# Editing a nanobody against a cyclic nucleotide-binding domain-containing protein

An aspartate in a loop, next to a glutamate, gave this site a distinctly acidic patch. It belonged to the target, a cyclic nucleotide-binding domain-containing protein from Micrococcales, and the binder was a 115-residue nanobody. Nothing was assayed: all structures and effects on binding were predicted by a model.

Target sequence: MTRYGPYAETTPRGQTGWLDGARRPVPEHLRLMLGHLDGVGKYTYSIWRATNPESIIVTRKDTGDTFLQAAGSASAMTLEIRKPGPDGKGRLYTVGRGAATGEATILIPINDERAVRVFADEVFSADDAAAVFTQYYETGTLAEPFVFRELDPSFVGGPQEDEVLDEGRRT

Starting nanobody: EVQLVESGGGLVQAGESLRLSCAASGSISNYFSLGWYRQPPGKQREGVAAIWVEDIIKYAESVKGRFAISKANAKNTVYLQMNSLRPEDTAVYYCKVVLNYQSYWGQGTQVTVSS

Predicted structure:
């Protein structure tokens, strides 16, 4: 039996909280949040399974090895899932709908400095993305009909921040 | 190094228009992105409009249909045409250019819209 929830969300405005159906059905809430993405100030929406479900306050530190994130705008966004790879380690995958053909030429802004290039079958509207988010919420994973391409940093354009510098700062 | 200077801000009445300009000290023809951001009083800076390479243009929902971003490469200038201004558009407006893997910001220009 696949284990589900509880889920948390990070909204397009960057606020973290518990994802539940108290105000409206969760699929409708997911669609509403994805519809707020504008590709210029509100770039991302993510949901994830909390590793500390008894906490009153949800933070990004409660994120486990898995999440689903949208980046872009309501008319054109990418979806990325973090899940165990073939070696069992967490990896990021770009979600697609079929065999990619040609080149990855579609540019999707993902924050105010960076954009990713993706294949045409990896671009989602808010309506299509809501279906993906709903499957993830209901089943704890993504399967058919979706395909996964491991994220390659070379597909990201714009300024790059040095992760090594951030780790050095923690000492 | 690129310096950016915004101009065209001021005090206007609701429903009026303003055009902001952002002059770059060097060429911006090879931009990755050109954008306008604003900081309303007491609030965090927010994105308004952007032109990405390949002429991909994005607008905040609150300004769609009222604002238009454009550029003049020959003048190394980015523009923001702001029509049908509202009091909630009151903010300091900043120009941002991403070029050569670096980000450059202007000093900002004040726009105040009275009711």

Each variant was made from the best design so far, called the template, and all edited residues belonged to the binder. Numbering ran sequentially along each chain and followed no antibody scheme.

## 1. E54R, Y59K and Y101M

In CDR2, Glu54 formed a salt bridge with target Arg117, and Tyr59 brushed target Asp38 and Val40. In CDR3, Tyr101 grazed target Gly158 and Pro159. The variant was predicted to lose much affinity and was dropped. It could not be placed reliably on the target, and no single edit could be blamed.

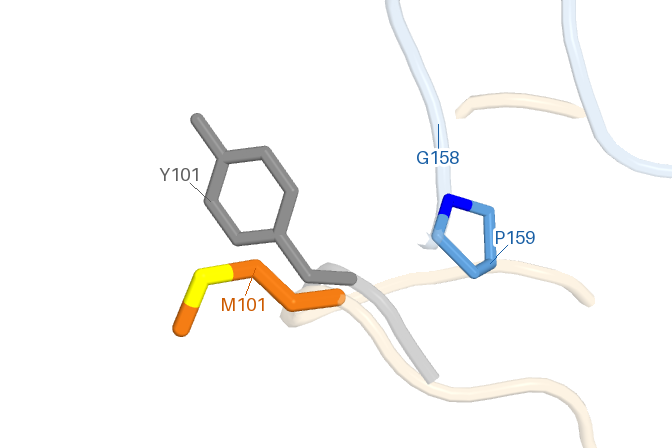
Y101M on the template's pose near target Gly158 and Pro159, with the old side chain gray, the new one orange and target residues blue. Each close-up shows one of several predicted models, with close polar atoms joined by dashes; a bond that most other predictions lack is treated as absent in the text.

## 2. Q102A and S103L

In CDR3, Gln102 lightly touched target Pro159, while Ser103 hydrogen-bonded to target Glu113. The binder carrying both edits fell far short of the template in predicted binding and was set aside. Its pose was uncertain, but a leucine side chain cannot hydrogen-bond to a carboxylate, which may have contributed.

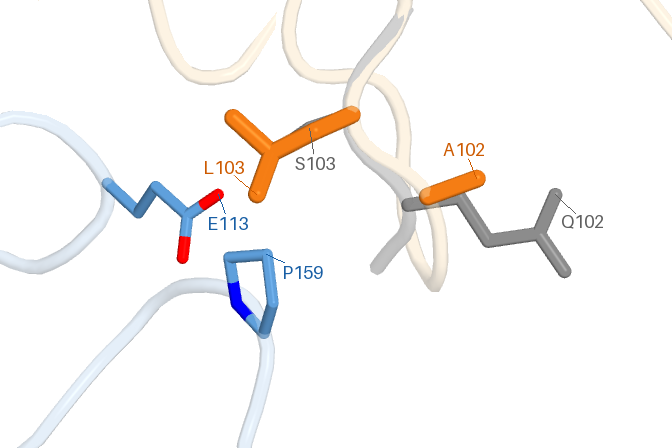
S103L and Q102A on the template's pose, with target Glu113 and Pro159.

## 3. I56N, Y59M and Q102M

Ile56 in CDR2 rested against target Leu107, whereas Tyr59 and Gln102 made only glancing contacts. With these edits, binding was expected to decrease, so the template stayed. No dependable pose emerged, though polar asparagine seemed a poor partner for a leucine.

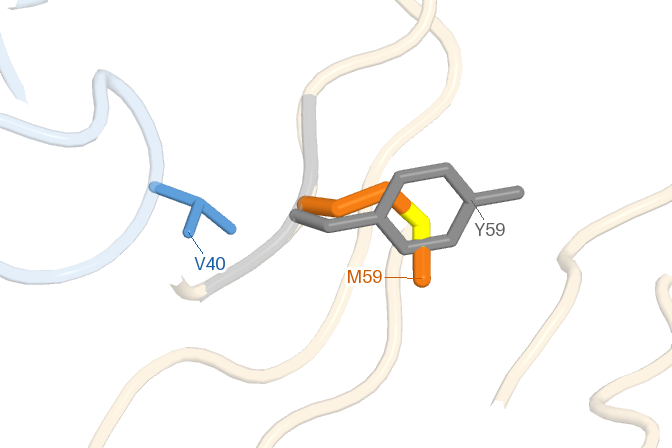
Y59M on the template's pose, with target Val40.

## 4. F32N, A50V and W52Q

Phe32 in CDR1 lay against target Arg114, Ala115, Gly157 and Gly158. In CDR2, Ala50 just reached target Val40, and Trp52 covered target Pro109 and Asp112 through Ala115. The variant lost a great deal of predicted affinity and was discarded. Its placement was unresolved; exchanging two aromatic rings for amides probably removed much nonpolar packing.

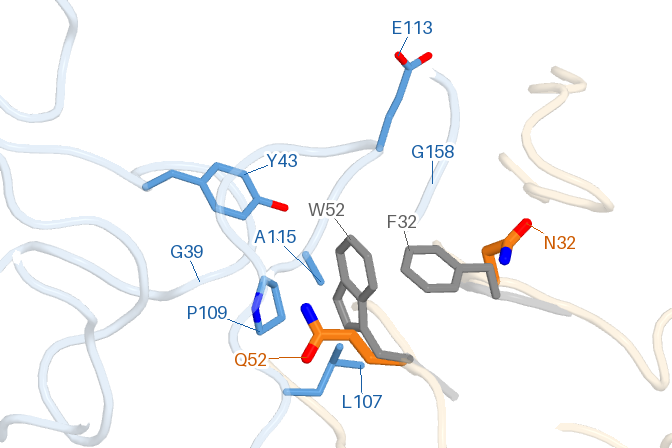
W52Q and F32N on the template's pose, with target residues including Pro109, Glu113 and Ala115.

## 5. Y59L and K96H

Tyr59 sat at the rim of the interface. Lys96 in CDR3 hydrogen-bonded to the backbone of target Asp112 and formed a salt bridge with target Glu113. This binder greatly underperformed the template in modelled binding and was not kept. It had no reliable pose, but histidine, shorter than lysine and mostly neutral, plausibly served the acidic patch less well.

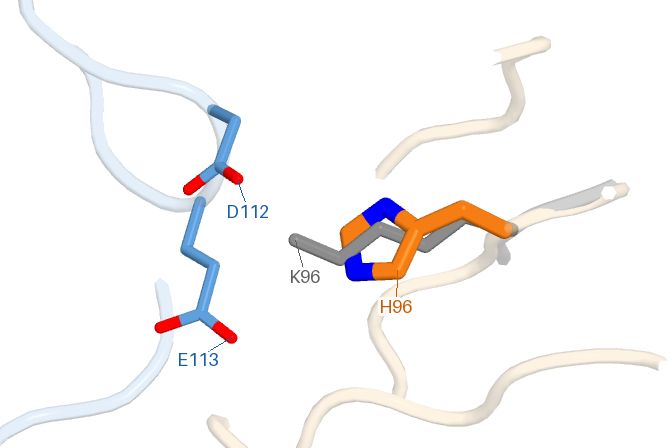
K96H on the template's pose, with target Asp112 and Glu113.

## 6. F32Q, I56Y and V98H

All three original residues made packing contacts: Phe32 around target Ala115, Ile56 with target Leu107, and Val98 in CDR3 with target Glu113 and Pro159. Binding was expected to fall steeply, and the template was retained. The variant's geometry remained unclear, although adding polar groups at three nonpolar positions offered a possible explanation.

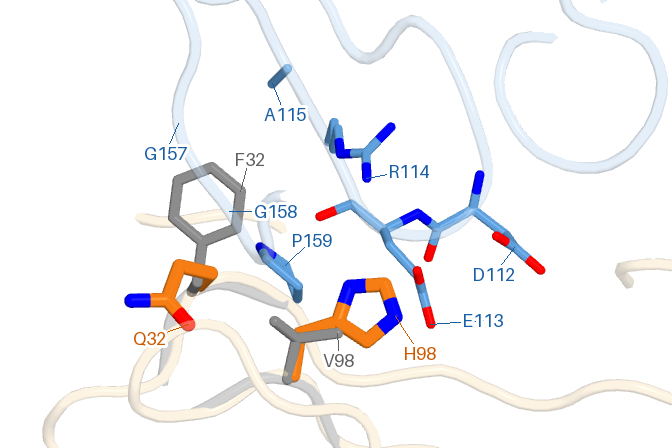
F32Q and V98H on the template's pose, with target Asp112 to Ala115 and Gly157 to Pro159.

## 7. F32Y and I56F

These edits enlarged Phe32, beside target Arg114 and Ala115, and Ile56, beside target Leu107. The variant was predicted to lose affinity and was dropped. With no trustworthy pose, crowding by the added hydroxyl or the new ring was only a conjecture.

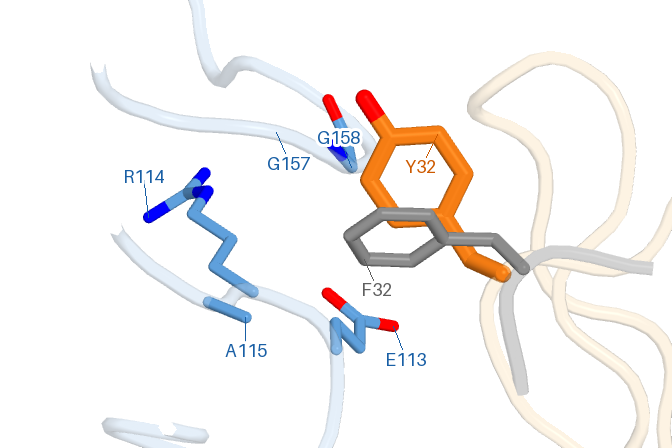
F32Y on the template's pose, with target Glu113 to Ala115, Gly157 and Gly158.

## 8. F32V and K58G

Phe32 spanned two target segments, around Ala115 and Gly158. Lys58 in CDR2 leaned on target Gly39 and hydrogen-bonded to target Ser73. The edited binder trailed the template by a wide margin in computed binding and was set aside. It could not be positioned with confidence, and both shortened residues may have given up contacts.

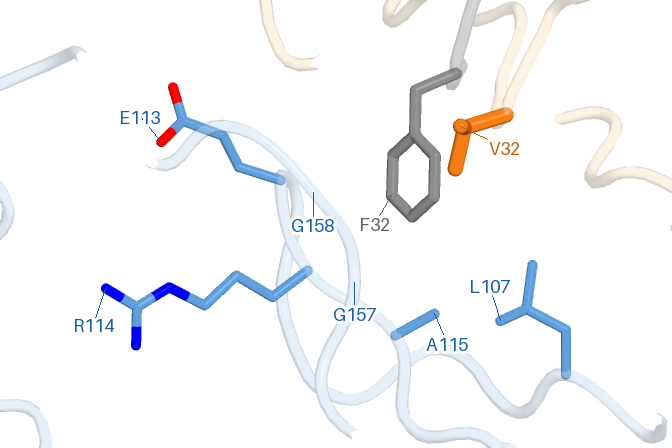
F32V with target Leu107, Glu113 to Ala115, Gly157 and Gly158.

## 9. I56W and Q102N

Ile56 met target Leu107, and Gln102 skimmed target Pro159. Once both were replaced, binding was expected to decrease sharply, leaving the template unchanged. No clear pose was found. Tryptophan may have been too bulky at position 56, though its effect was not isolated.

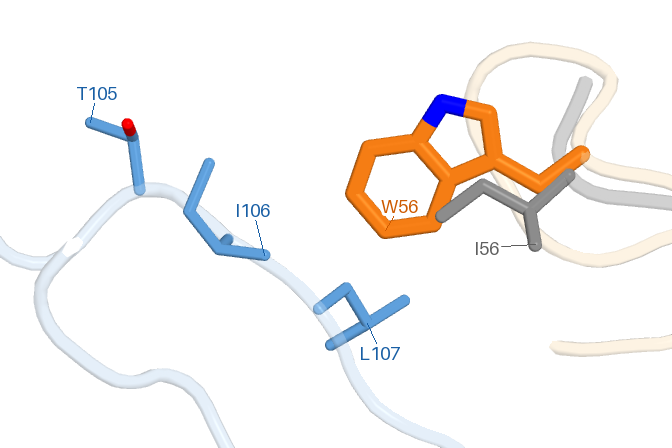
I56W on the template's pose, with target Thr105, Ile106 and Leu107.

## 10. F32G, V98Y and S103N

Phe32 lay over target Arg114 and Ala115, while Val98 and Ser103 both engaged target Glu113. The variant suffered a large loss of predicted affinity and was discarded. Its contacts were undetermined, but removing one ring and enlarging two partners of the glutamate could have spoiled the fit along this strand.

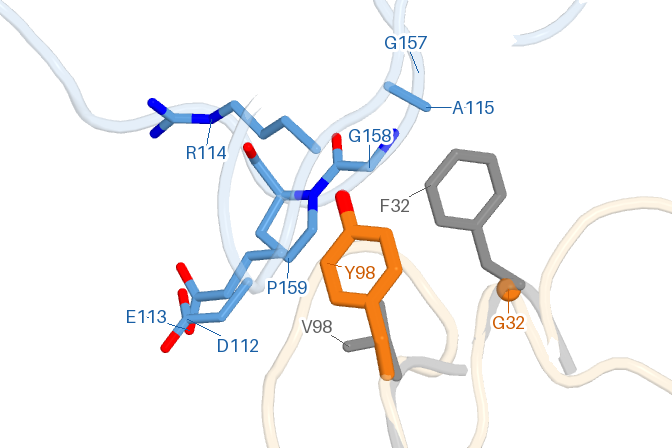
F32G and V98Y on the template's pose, with target Asp112 to Ala115 and Gly157 to Pro159.

## 11. V53L, K58N and Y101H

Val53 in CDR2 scarcely reached target Leu107, Lys58 contacted target Gly39 and Ser73, and Tyr101 grazed target Gly158 and Pro159. The binder carrying these edits outperformed the template in predicted binding and became the new template.

Leu53 still only brushed target Leu107. Asn58 rested on target Gly39 and hydrogen-bonded to its backbone, while His101 lay against target Asp162 and Glu163 and bonded to the latter's backbone. These two hydrogen bonds may have outweighed the packing lost between binder Phe32 and target Gly157 and between binder Val98 and target Pro159, although no edit could be credited alone.

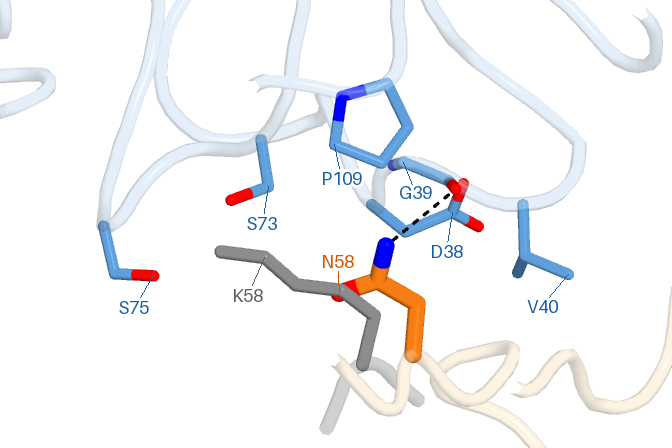
K58N with target residues including Asp38, Gly39, Val40 and Ser73.

## 12. N30S, I56L and K96T

Asn30 in CDR1 had no lasting contact with the target, Ile56 adjoined target Leu107, and Lys96 hydrogen-bonded to the backbone of target Asp112. Binding was expected to drop far below that of the template, so the edits were not kept. The pose was uncertain, but threonine lacks lysine's reach and charge, a likely handicap beside acidic residues.

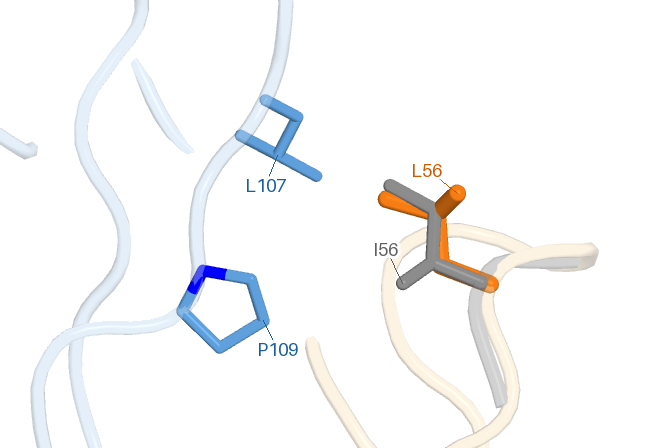
I56L on the template's pose, with target Leu107 and Pro109.

## 13. W52F and E54R

Trp52 covered target Pro109 and Asp112 through Ala115, and Glu54 paired with target Arg117. The variant was predicted to gain a great deal of affinity and became the template.

Phe52 now sat against target Tyr43 and Pro109. Arg54 gave up the salt bridge, lay along target Leu107 and hydrogen-bonded to the backbone of target Thr105. Elsewhere in the binder, Leu53 closed onto target Leu107, Phe32 reached target Asp112, and Ser33 took over from Lys96 in bonding to that aspartate's backbone.

The smaller ring may have let the surfaces settle together more closely. E54R had also appeared in variant 1, with a large predicted loss, so either the accompanying edits drove the outcomes or arginine's value depended on its setting.

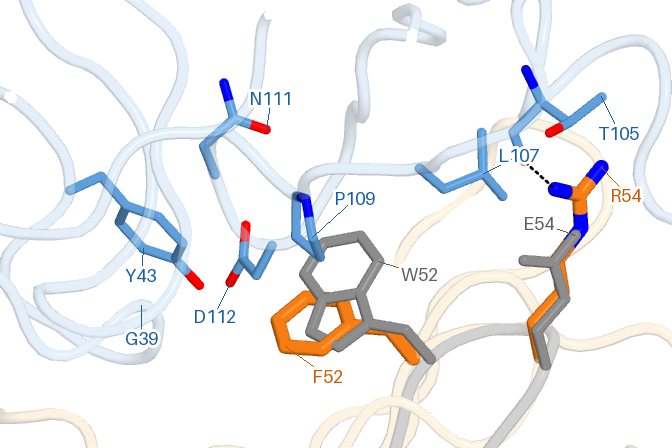
W52F and E54R with target residues including Tyr43, Thr105, Leu107 and Pro109.

## 14. I56M, K96R and H101S

Ile56 packed against target Leu107 and Pro109, Lys96 now formed salt bridges with target Asp112 and Glu113, and His101 rested on target Glu163. This binder fell well short of the template in modelled binding, a large loss, and was dropped.

Met56 kept the packing and Arg96 kept both salt bridges, but Ser101 merely grazed target Pro159. Binder Tyr37 gained packing against target Asp112, while binder Ser33 lost its bond there and binder Val98 and Ser103 lost their contacts with target Glu113. The bulkier arginine may have disturbed its neighbors, or the missing histidine contact may have mattered. Preserving the salt bridges was evidently not enough.

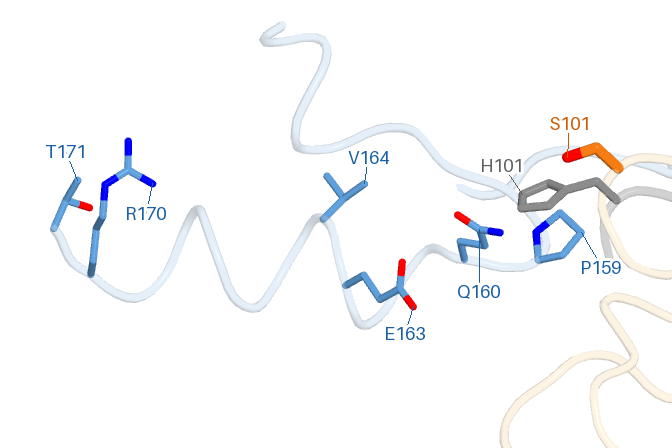
H101S with target residues including Pro159, Gln160 and Glu163.

## 15. F52H, R54Y and Y59F

Phe52 contacted target Tyr43 and Pro109, Arg54 engaged target Thr105 and Leu107, and Tyr59 brushed target Asp38 and Val40. With these edits, binding was expected to decrease greatly, and the template stood. No reliable pose was obtained. A more polar ring at 52 and the loss of arginine's hydrogen bond at 54 were both plausible causes.

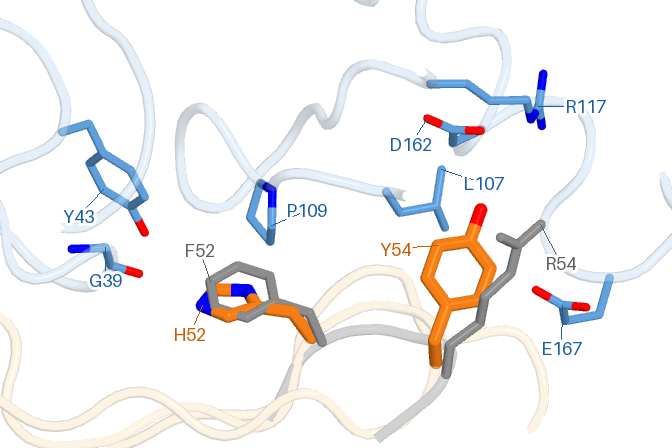
R54Y and F52H on the template's pose, with target residues including Tyr43, Leu107, Pro109 and Arg117.

## What the predictions favored

The best design was variant 13, which carried W52F, V53L, E54R, K58N and Y101H. It was predicted to bind far better than the starting nanobody, and its interface was modelled with confidence.

Final nanobody: EVQLVESGGGLVQAGESLRLSCAASGSISNYFSLGWYRQPPGKQREGVAAIFLRDIINYAESVKGRFAISKANAKNTVYLQMNSLRPEDTAVYYCKVVLNHQSYWGQGTQVTVSS

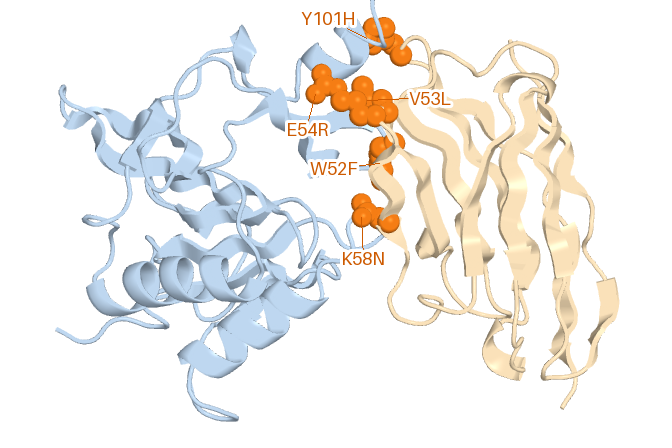
The whole final complex, with the target pale blue, the binder pale orange and side chains that differ from the start as orange spheres.

Around target Asp112 and Glu113, the predictions favored a positive charge supported by packing and hydrogen bonds. Binder Lys96 supplied the charge, Phe32 and Val98 the packing, and Ser33, Ser103 and framework Tyr37 the hydrogen bonds.

Against target Tyr43, Leu107 and Pro109, they favored moderately sized nonpolar side chains, namely binder Phe52, Leu53 and Ile56. Nearby and at the edges, they favored polar side chains at positions that bonded to the target's backbone: binder Arg54 to target Thr105, Asn58 to Gly39, and His101 to Glu163.

The predictions went against every variant that replaced binder Phe32, Ile56, Lys96, Val98 or Ser103, even conservatively, and against those with a polar residue at 52. Variants altering the peripheral Tyr59 or Gln102 also fared poorly, which their faint contacts did not explain. Because edits always came in groups, these cautions applied most firmly to the combinations tried.